Side-chain swaps in a minibinder against a DeoR-like sensor domain

The target was a Staphylococcus auricularis protein containing a DeoR-like transcriptional repressor C-terminal sensor domain, modelled with this sequence: MCYHDQLLSERLKQISEDDVIVFDNHPTAYKLIDTLNERNINISGFSYSTDIIKYVSKYTPFNIILADARVNHEQHQLEGMSMMPALDNLNIHTYFFIADYIAGDDLYRNHFETAQIQSYLFKSAAHHVLLNYPPDLNTSHEEGKYFIGNLTV

The starting design was a minibinder of 91 residues: MRRYRFRVGDPDMQPYKFRLRGSDGNIVEIFIRRDEDDPSRAKIIIYDRRSRERYTIYAPPGVEVEVLIEDDAALISIGNSEVYIPASPIQ

Here is the predicted structure of the unmutated complex.
């Protein structure tokens, strides 16, 4: 099946070799990684998702930025406060992210450790692209809503 | 590519409605208008007809909003952030 996403492809034209790009685990992120690789745009990638790290490592020649971390086997992601010094030092061009909830222009995750990581990534990124459709927090009945950032700041 | 651009809070801000179809046939509707509860801000509603979920984004006054629509996706830019919608426009 041939997939064309001209709009995201136009966004990718703003990305240069060695730019730091961060991906959350979402089907669109894999398409973006594939497109960058097909165009020979060798970015420096970061993700707290072990699935994304594995994919980038297996299928691309991209540099992979690593942080000191533990692996959460249930969530398939990196975690721990030891990551934060590395995240503070990143100059992230674009963060392709997901959120669990939205309220106004505020974004939330339902997992505390993930939200801590994302809040650092969100602050460090020049541009942010939301890949999913998070439900309205005010109509959600789920617990554990932790702030990660604001769409307009 | 079709482009719609406005600043939140402008007195002449017009409402927008877009209908899109995902590759699975699902219909996604996007409504953009002044928020009825606080007219200084814009309300952006993404309604997924299959799941019947409603995704609401509020854009504060002074923020630039841009909607880019291509054959297979829409991108809603709100300041330095963007919302990606993988679906095709329909009438």
């Amino acid at each position: 099946m041939c997939y064309h996403d001209q709009l995201l492809s136009e966004r990718l034209k703003q990305i240069s070799e060695d730019d730091v790009i961060v991906f959350d685990n979402h089907p669109t992120a894999y398409k973006l990684i594939d497109t960058l690789n097909e165009r020979n745009i060798n970015i420096s990638g970061f993700s707290y998702s072990t699935d994304i790290i594995k994919y980038v490592s297996k299928y691309t020649p991209f540099n992979i930025i690593l942080a000191d971390a533990r692996v959460n086997h249930e969530q398939h992601q990196l975690e721990g406060m030891s990551m934060m010094p590395a995240l503070d030092n990143l100059n992230i061009h674009t963060y392709f992210f997901i959120a669990d909830y939205i309220a106004g222009d505020d974004l939330y995750r339902n997992h505390f450790e993930t939200a801590q990581i994302q809040s650092y990534l969100f602050k460090s990124a020049a541009h942010h692209v939301l890949l999913n459709y998070p439900p309205d927090l005010n109509t959600s009945h789920e617990e554990g809503k932790y702030f990660i950032g604001n769409l307009t700041v | 590519m079709r482009r719609y651009r406005f600043r939140v809070g402008d007195p002449d801000m017009q409402p927008y409605k877009f209908r899109l179809r995902g590759s699975d046939g699902n219909i996604v509707e996007i409504f953009i208008r002044r928020d009825e509860d606080d007219p200084s801000r814009a309300k952006i509603i993404i309604y997924d007809r299959r799941s019947r979920e409603r995704y609401t984004i509020y854009a504060p006054p002074g923020v630039e909003v841009e909607v880019l629509i291509e054959d297979d996706a829409a991108l809603i830019s709100i300041g330095n952030s963007e919302v990606y919608i993988p679906a095709s426009p329909i009438q």

In the starting model, the binder's eighth strand lay alongside a target strand, joined by backbone hydrogen bonds to the target's His128 and Leu130. Around this pairing, the target offered a helix bearing Leu7, Leu8 and Arg11, and a largely nonpolar surface including Ile102, Tyr133 and Leu151. Every verdict on binding here came from scoring interfaces in predicted structures, with nothing measured.

The first step put arginine in place of the binder's Asn80, and predicted binding was improved. Asparagine in this loop had made a backbone hydrogen bond with the target's His128. Arginine kept it, rested against that histidine, and hydrogen-bonded to the target backbone at Ala125 and Val153. Its longer reach and many hydrogen-bond donors probably explained the gain. This variant became the working design, the basis for further swaps and comparisons.

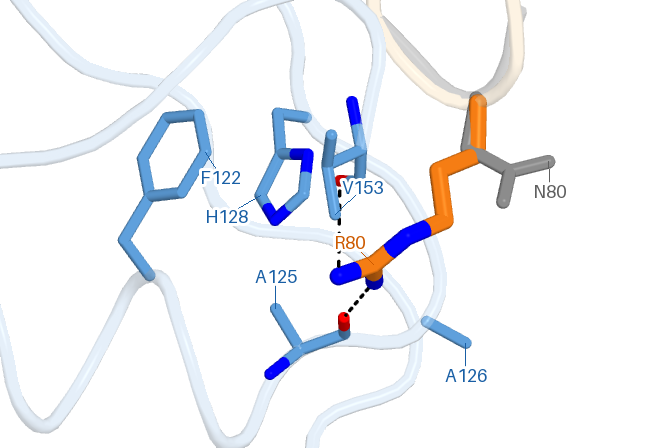
Arginine (new, orange) in place of Asn80 (old, gray), with target residues in blue, including Ala125, His128 and Val153. Each close-up shows one of several predicted models, with close polar atoms joined by dashes; the text follows the consensus of the predictions, so the two can differ.

Serine in place of Ala73, together with arginine in place of Tyr84, came out far behind in the prediction. On the binder's seventh strand, Ala73 had only grazed the target. Tyr84, on the eighth, had lain against the target's Asp5, Leu8 and Thr28 and hydrogen-bonded to Asp5. The variant could not be placed reliably on the target. Trading a ring for a charge beside Leu8 was a plausible cause, though this step did not separate the swaps.

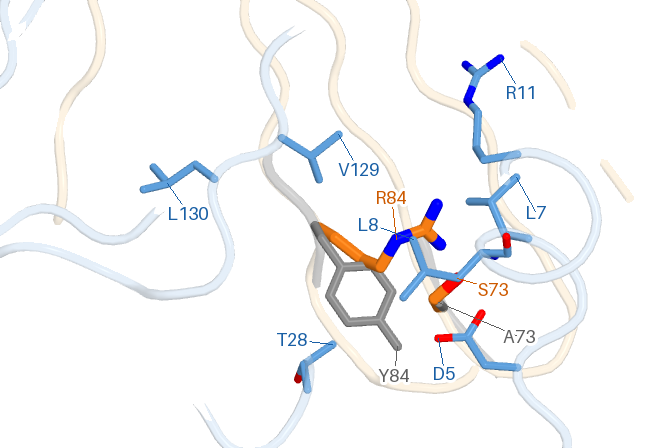
Arginine in place of Tyr84 and serine in place of Ala73, overlaid on the earlier pose near the target's Asp5, Leu8 and Thr28.

Next came leucine in place of Ile57 and phenylalanine in place of Asp71, a pair predicted to be neutral. On the binder's fifth strand, leucine still touched the target's Leu151 but exchanged Ile102 for Asp105. The loop phenylalanine settled against the target's Gln6, which aspartate had hardly reached. Neither swap was kept.

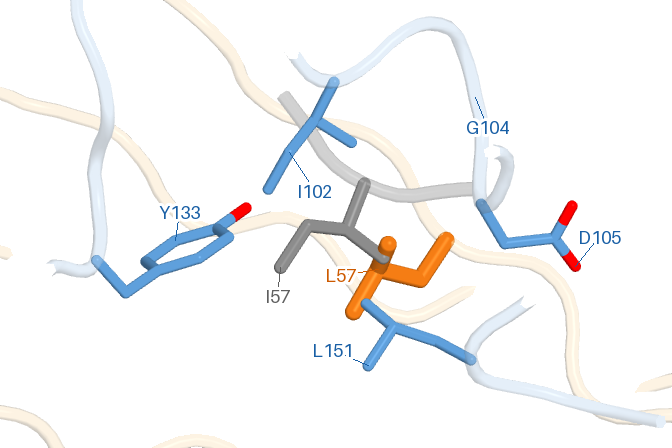
Leucine in place of Ile57, near the target's Ile102, Asp105 and Leu151.

Lysine in place of Ala73 and glutamine in place of Ile85 were together computed to be strongly unfavorable. The binder's Ile85 had given the eighth strand a nonpolar contact with the target's Tyr133, while Ala73 sat at the fringe of the target's Asp5 and Leu7. No dependable arrangement of the complex emerged. Polar glutamine may have suited the ring poorly, or lysine may have been too long for its spot.

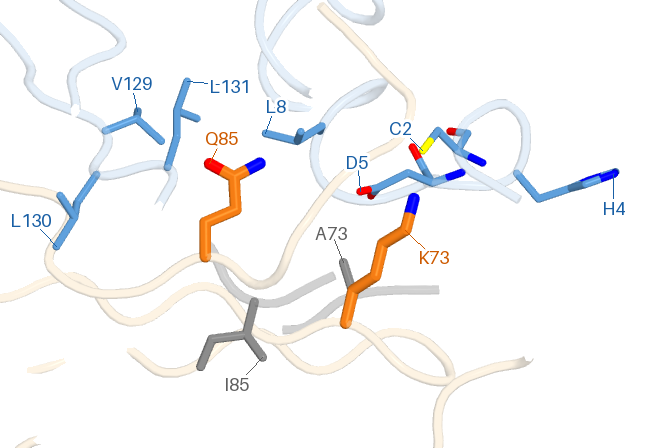
Glutamine in place of Ile85 and lysine in place of Ala73, overlaid on the earlier pose near the target's Asp5, Leu8 and Leu130.

A single swap, lysine in place of Glu82, was predicted to impair binding severely. This glutamate sat in the binder's pairing strand, its backbone bonded to the target's His128 and Leu130 and its side chain forming a salt bridge with the target's Arg11. With lysine, the binder's position became uncertain. Reversing the charge most likely turned an attraction into a repulsion at the center of the interface.

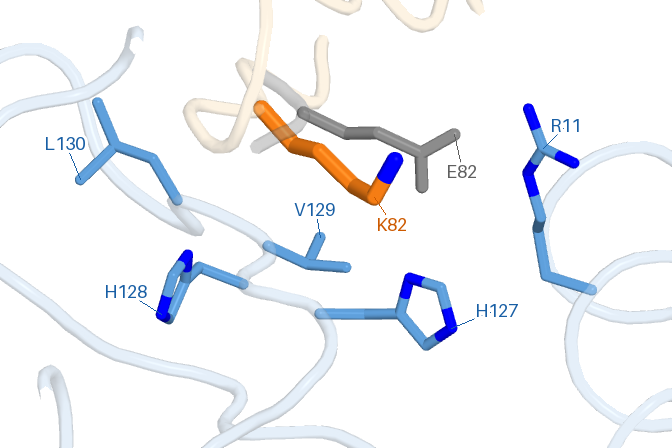
Lysine in place of Glu82, overlaid on the earlier pose beside the target's Arg11, His128 and Leu130.

With methionine in place of the neighboring Ser81, predicted binding was greatly reduced. The small serine had hydrogen-bonded to the target's His128 and to the backbone of its Leu151. Methionine has no hydroxyl and needs much more room, and either difference could explain why the variant yielded no trustworthy complex. The working design still carried only the Arg80 swap.

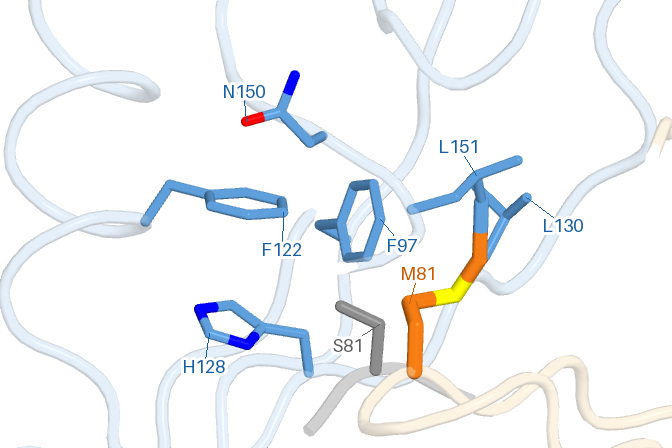
Methionine in place of Ser81, among the target's His128, Leu130 and Leu151.

Methionine in place of Tyr55 came out far ahead in the prediction and joined the working design. From the binder's fifth strand, tyrosine had leaned on the target's Tyr133 and Pro134. Methionine kept Tyr133 and reached the target's Ile102 and Leu151, suggesting that a flexible nonpolar chain fitted this greasy patch better than a rigid ring. Elsewhere, the binder's Ile46, Asp48 and Ser51 gained contacts along the target's Tyr133 loop, while the binder's Pro60 lost touch with the target's Thr152.

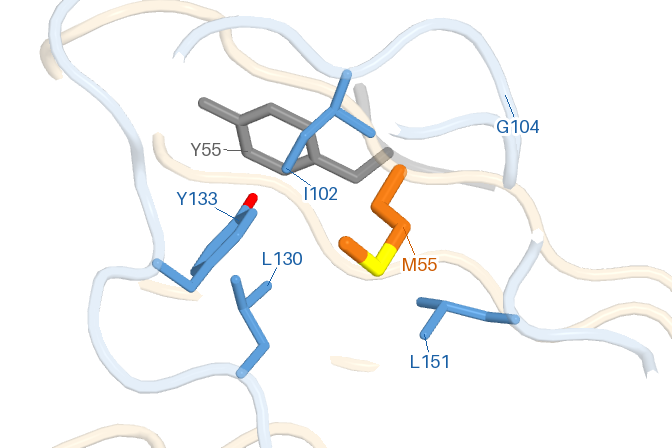
Methionine in place of Tyr55, with the old binder overlaid on the new pose, near the target's Ile102, Tyr133 and Leu151.

Arginine in place of Lys17 and phenylalanine in place of Tyr84 left predicted binding essentially unchanged, and were set aside. Binder position 17 had no lasting contact with the target either way. Phenylalanine preserved tyrosine's contact with the target's Leu8 and the backbone bond to Leu130, and also met His4. Although the binder's Glu66 and Leu75 lost contact with the target's Arg11, the tyrosine hydroxyl appeared dispensable.

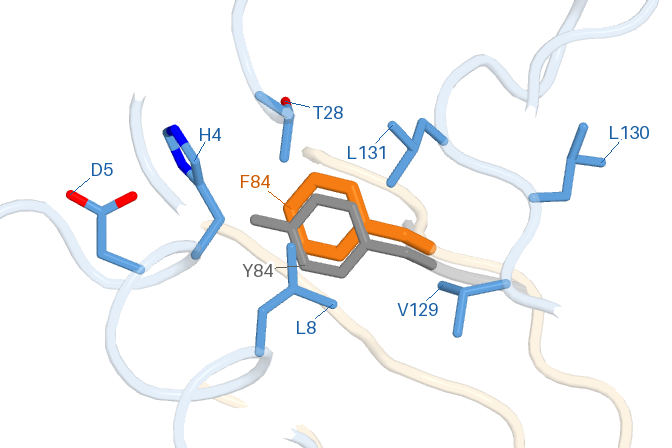
Phenylalanine in place of Tyr84, near the target's His4, Leu8 and Leu130.

The following step combined methionine in place of Ser51 with methionine in place of Tyr84, and came out about level in the prediction. In its binder loop, Met51 touched the target's Ile102, Tyr133, Pro134 and Pro135, where serine had touched Leu137, but the binder's Ile46 and Asp48 lost their contacts nearby. Met84 lay against the target's His4 and Leu8 without the backbone bond to Leu130. Gains and losses may have cancelled, and the working design stayed as it was.

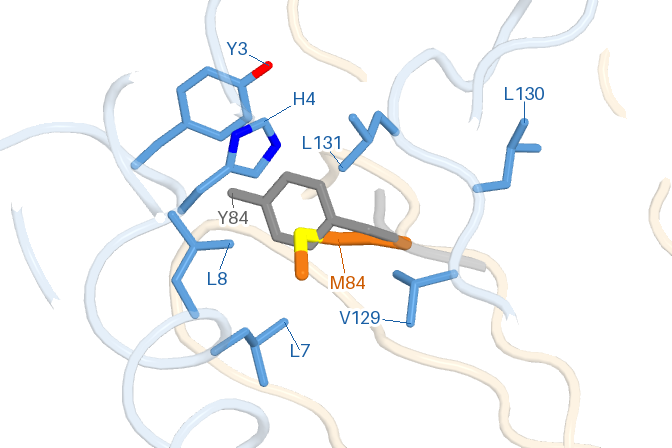
Methionine in place of Tyr84, near the target's His4, Leu8 and Leu130.

Serine in place of Thr56 was predicted to be neutral and was not retained. Both residues bonded the binder's fifth strand to the target's Gly104 and Asp105 through backbone atoms, so threonine's extra methyl group apparently mattered little.

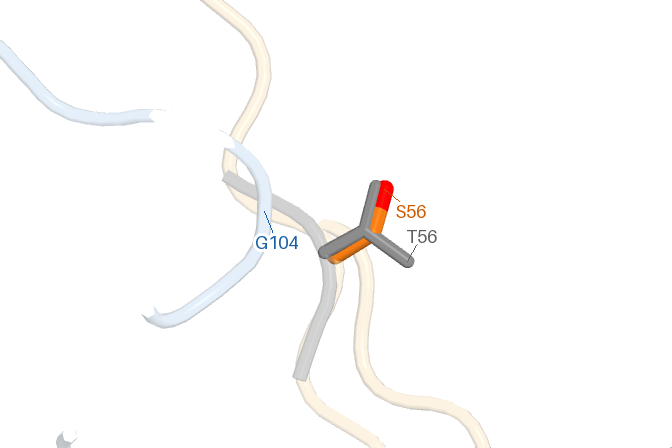
Serine in place of Thr56, beside the target's Gly104.

Tyrosines in place of both Ser77 and Arg80 were predicted to be highly deleterious. Ser77, on the binder's seventh strand, had hydrogen-bonded to the target's Arg11, and Arg80 had reached the target backbone at Ala125 and Val153. The variant had no convincing placement. Two bulky rings could have disrupted those bonds or crowded the strand pairing, but neither could be blamed alone.

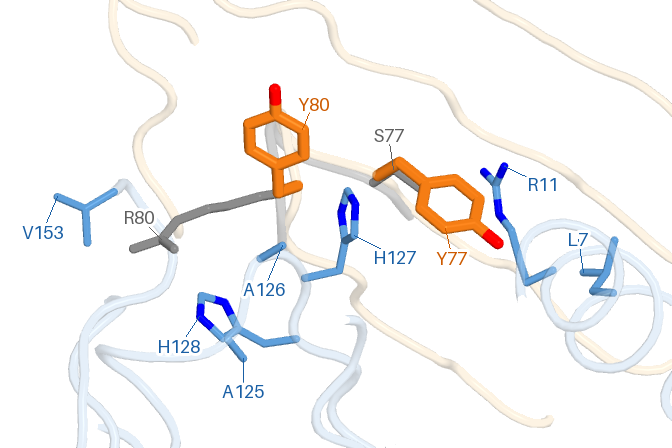
Tyrosines in place of Ser77 and Arg80, overlaid on the earlier pose near the target's Arg11, His128 and Val153.

Aspartate in place of Glu70, with proline in place of Ile90, was computed to be favorable, and both entered the working design. On the binder's sixth strand, the shorter aspartate drew back from the target's Leu7. The loop proline just brushed the target's His26 and Thr28, where isoleucine had made no consistent contact. These small changes did not explain the gain. Contacts also shifted elsewhere, including a new salt bridge from the binder's Arg3 to the target's Glu10 and some lost nonpolar packing.

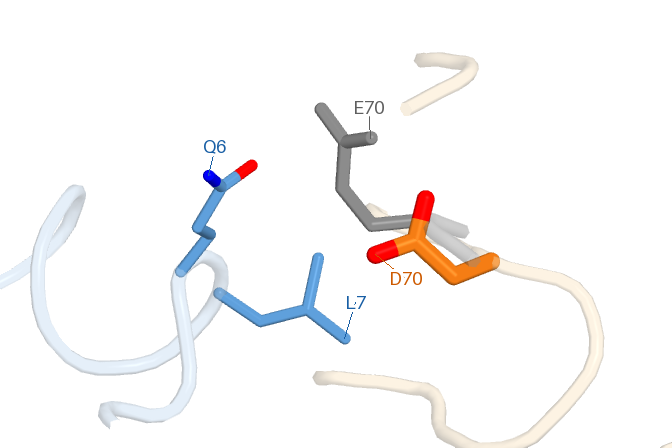
Aspartate in place of Glu70, near the target's Gln6 and Leu7.

Phenylalanine in place of Ile46, leucine in place of Tyr58 and arginine in place of Gln91 together left predicted binding about the same. Binder position 46 stayed against the target's Tyr133 but lost its backbone hydrogen bond. The backbone bond at position 58 moved from the target's Asp105 to Gly104, and the binder's terminal residue gave up one to the target's Lys31. None of these swaps was carried forward.

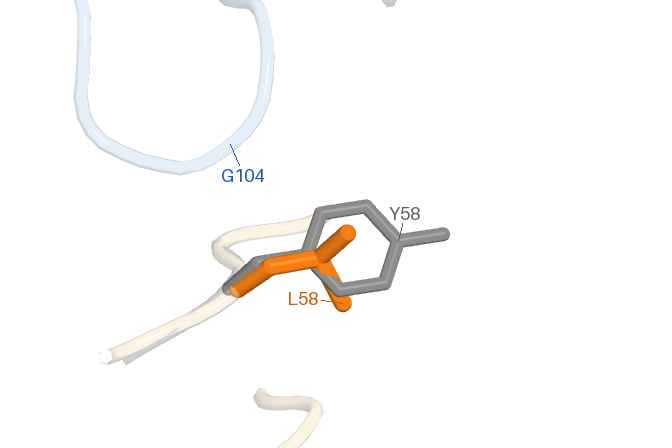
Leucine in place of Tyr58, with the old binder overlaid on the new pose, beside the target's Gly104.

Glutamate in place of Asp70 and valine in place of Ile85 were computed to be neutral as a pair, leaving the working design unaltered. Glutamate regained contact with the target's Leu7, and valine met the target's Tyr133 as isoleucine had. A smaller branched nonpolar residue seemed adequate there.

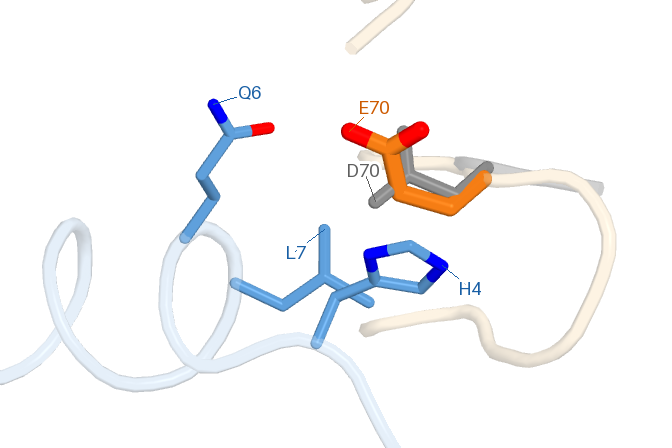
Glutamate in place of Asp70, near the target's His4, Gln6 and Leu7.

Glutamate in place of Asp70, now with serine in place of Ala73 and leucine in place of Ile78, was predicted to improve binding, and all three were kept. Glutamate again rested on the target's Leu7. On the binder's seventh strand, serine added a hydrogen bond to the target's Asp5, and leucine nestled against the target's Leu151 and Thr152, which isoleucine had only skimmed. Any of these could have contributed. Serine's presence here also suggested that Arg84 had caused the earlier setback when those two were paired.

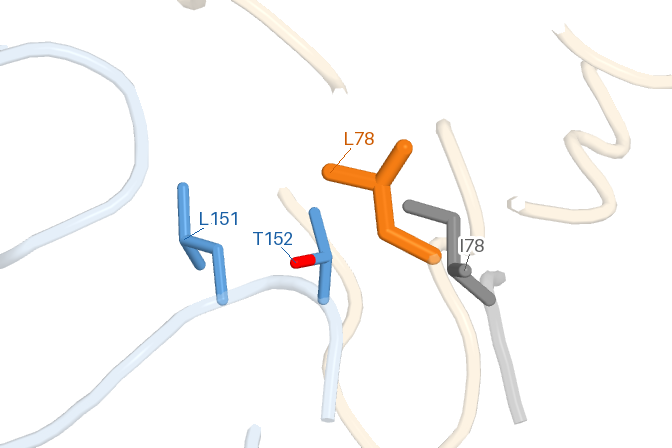
Leucine in place of Ile78, beside the target's Leu151 and Thr152.

That variant was the best overall and came out far ahead of the start in the prediction, with a confidently modelled interface. It carried Met55, Ser73, Leu78, Arg80 and Pro90, with position 70 back at its original glutamate.

Its sequence was: MRRYRFRVGDPDMQPYKFRLRGSDGNIVEIFIRRDEDDPSRAKIIIYDRRSRERMTIYAPPGVEVEVLIEDDSALISLGRSEVYIPASPPQ

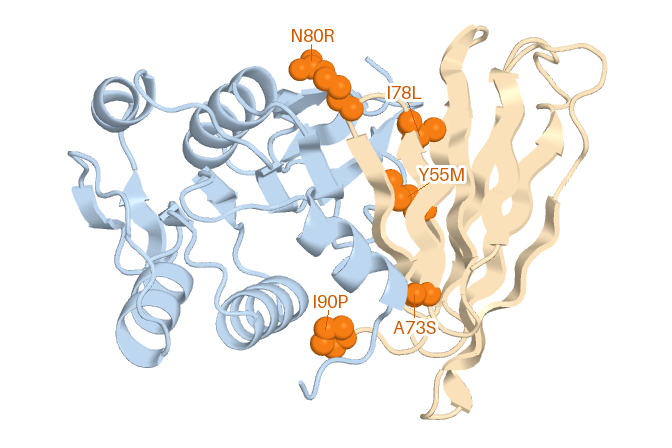
The whole final complex, with the target in pale blue, the binder in pale orange and side chains that differ from the start as orange spheres.

For this target, the predictions favored a binder strand paired with the target's His128 and Leu130, supported by specific polar side chains. On the binder, that meant arginine at 80 to reach the target backbone, a small hydrogen-bonding serine at 81, and glutamate at 82 facing the target's Arg11. Around that center they favored nonpolar contact, above all methionine at binder position 55 against the target's Ile102 and Tyr133. Binder position 84 accepted tyrosine, phenylalanine or methionine, and 85 accepted isoleucine or valine. Ser73, Leu78 and Pro90 had support only as members of favorable combinations.

The clearest things to avoid, by these predictions, were a positive charge at binder position 82 and a long nonpolar chain at 81. Arginine at 84, lysine at 73 with glutamine at 85, and paired tyrosines at 77 and 80 also belonged to strongly disfavored variants, though their individual effects were not isolated.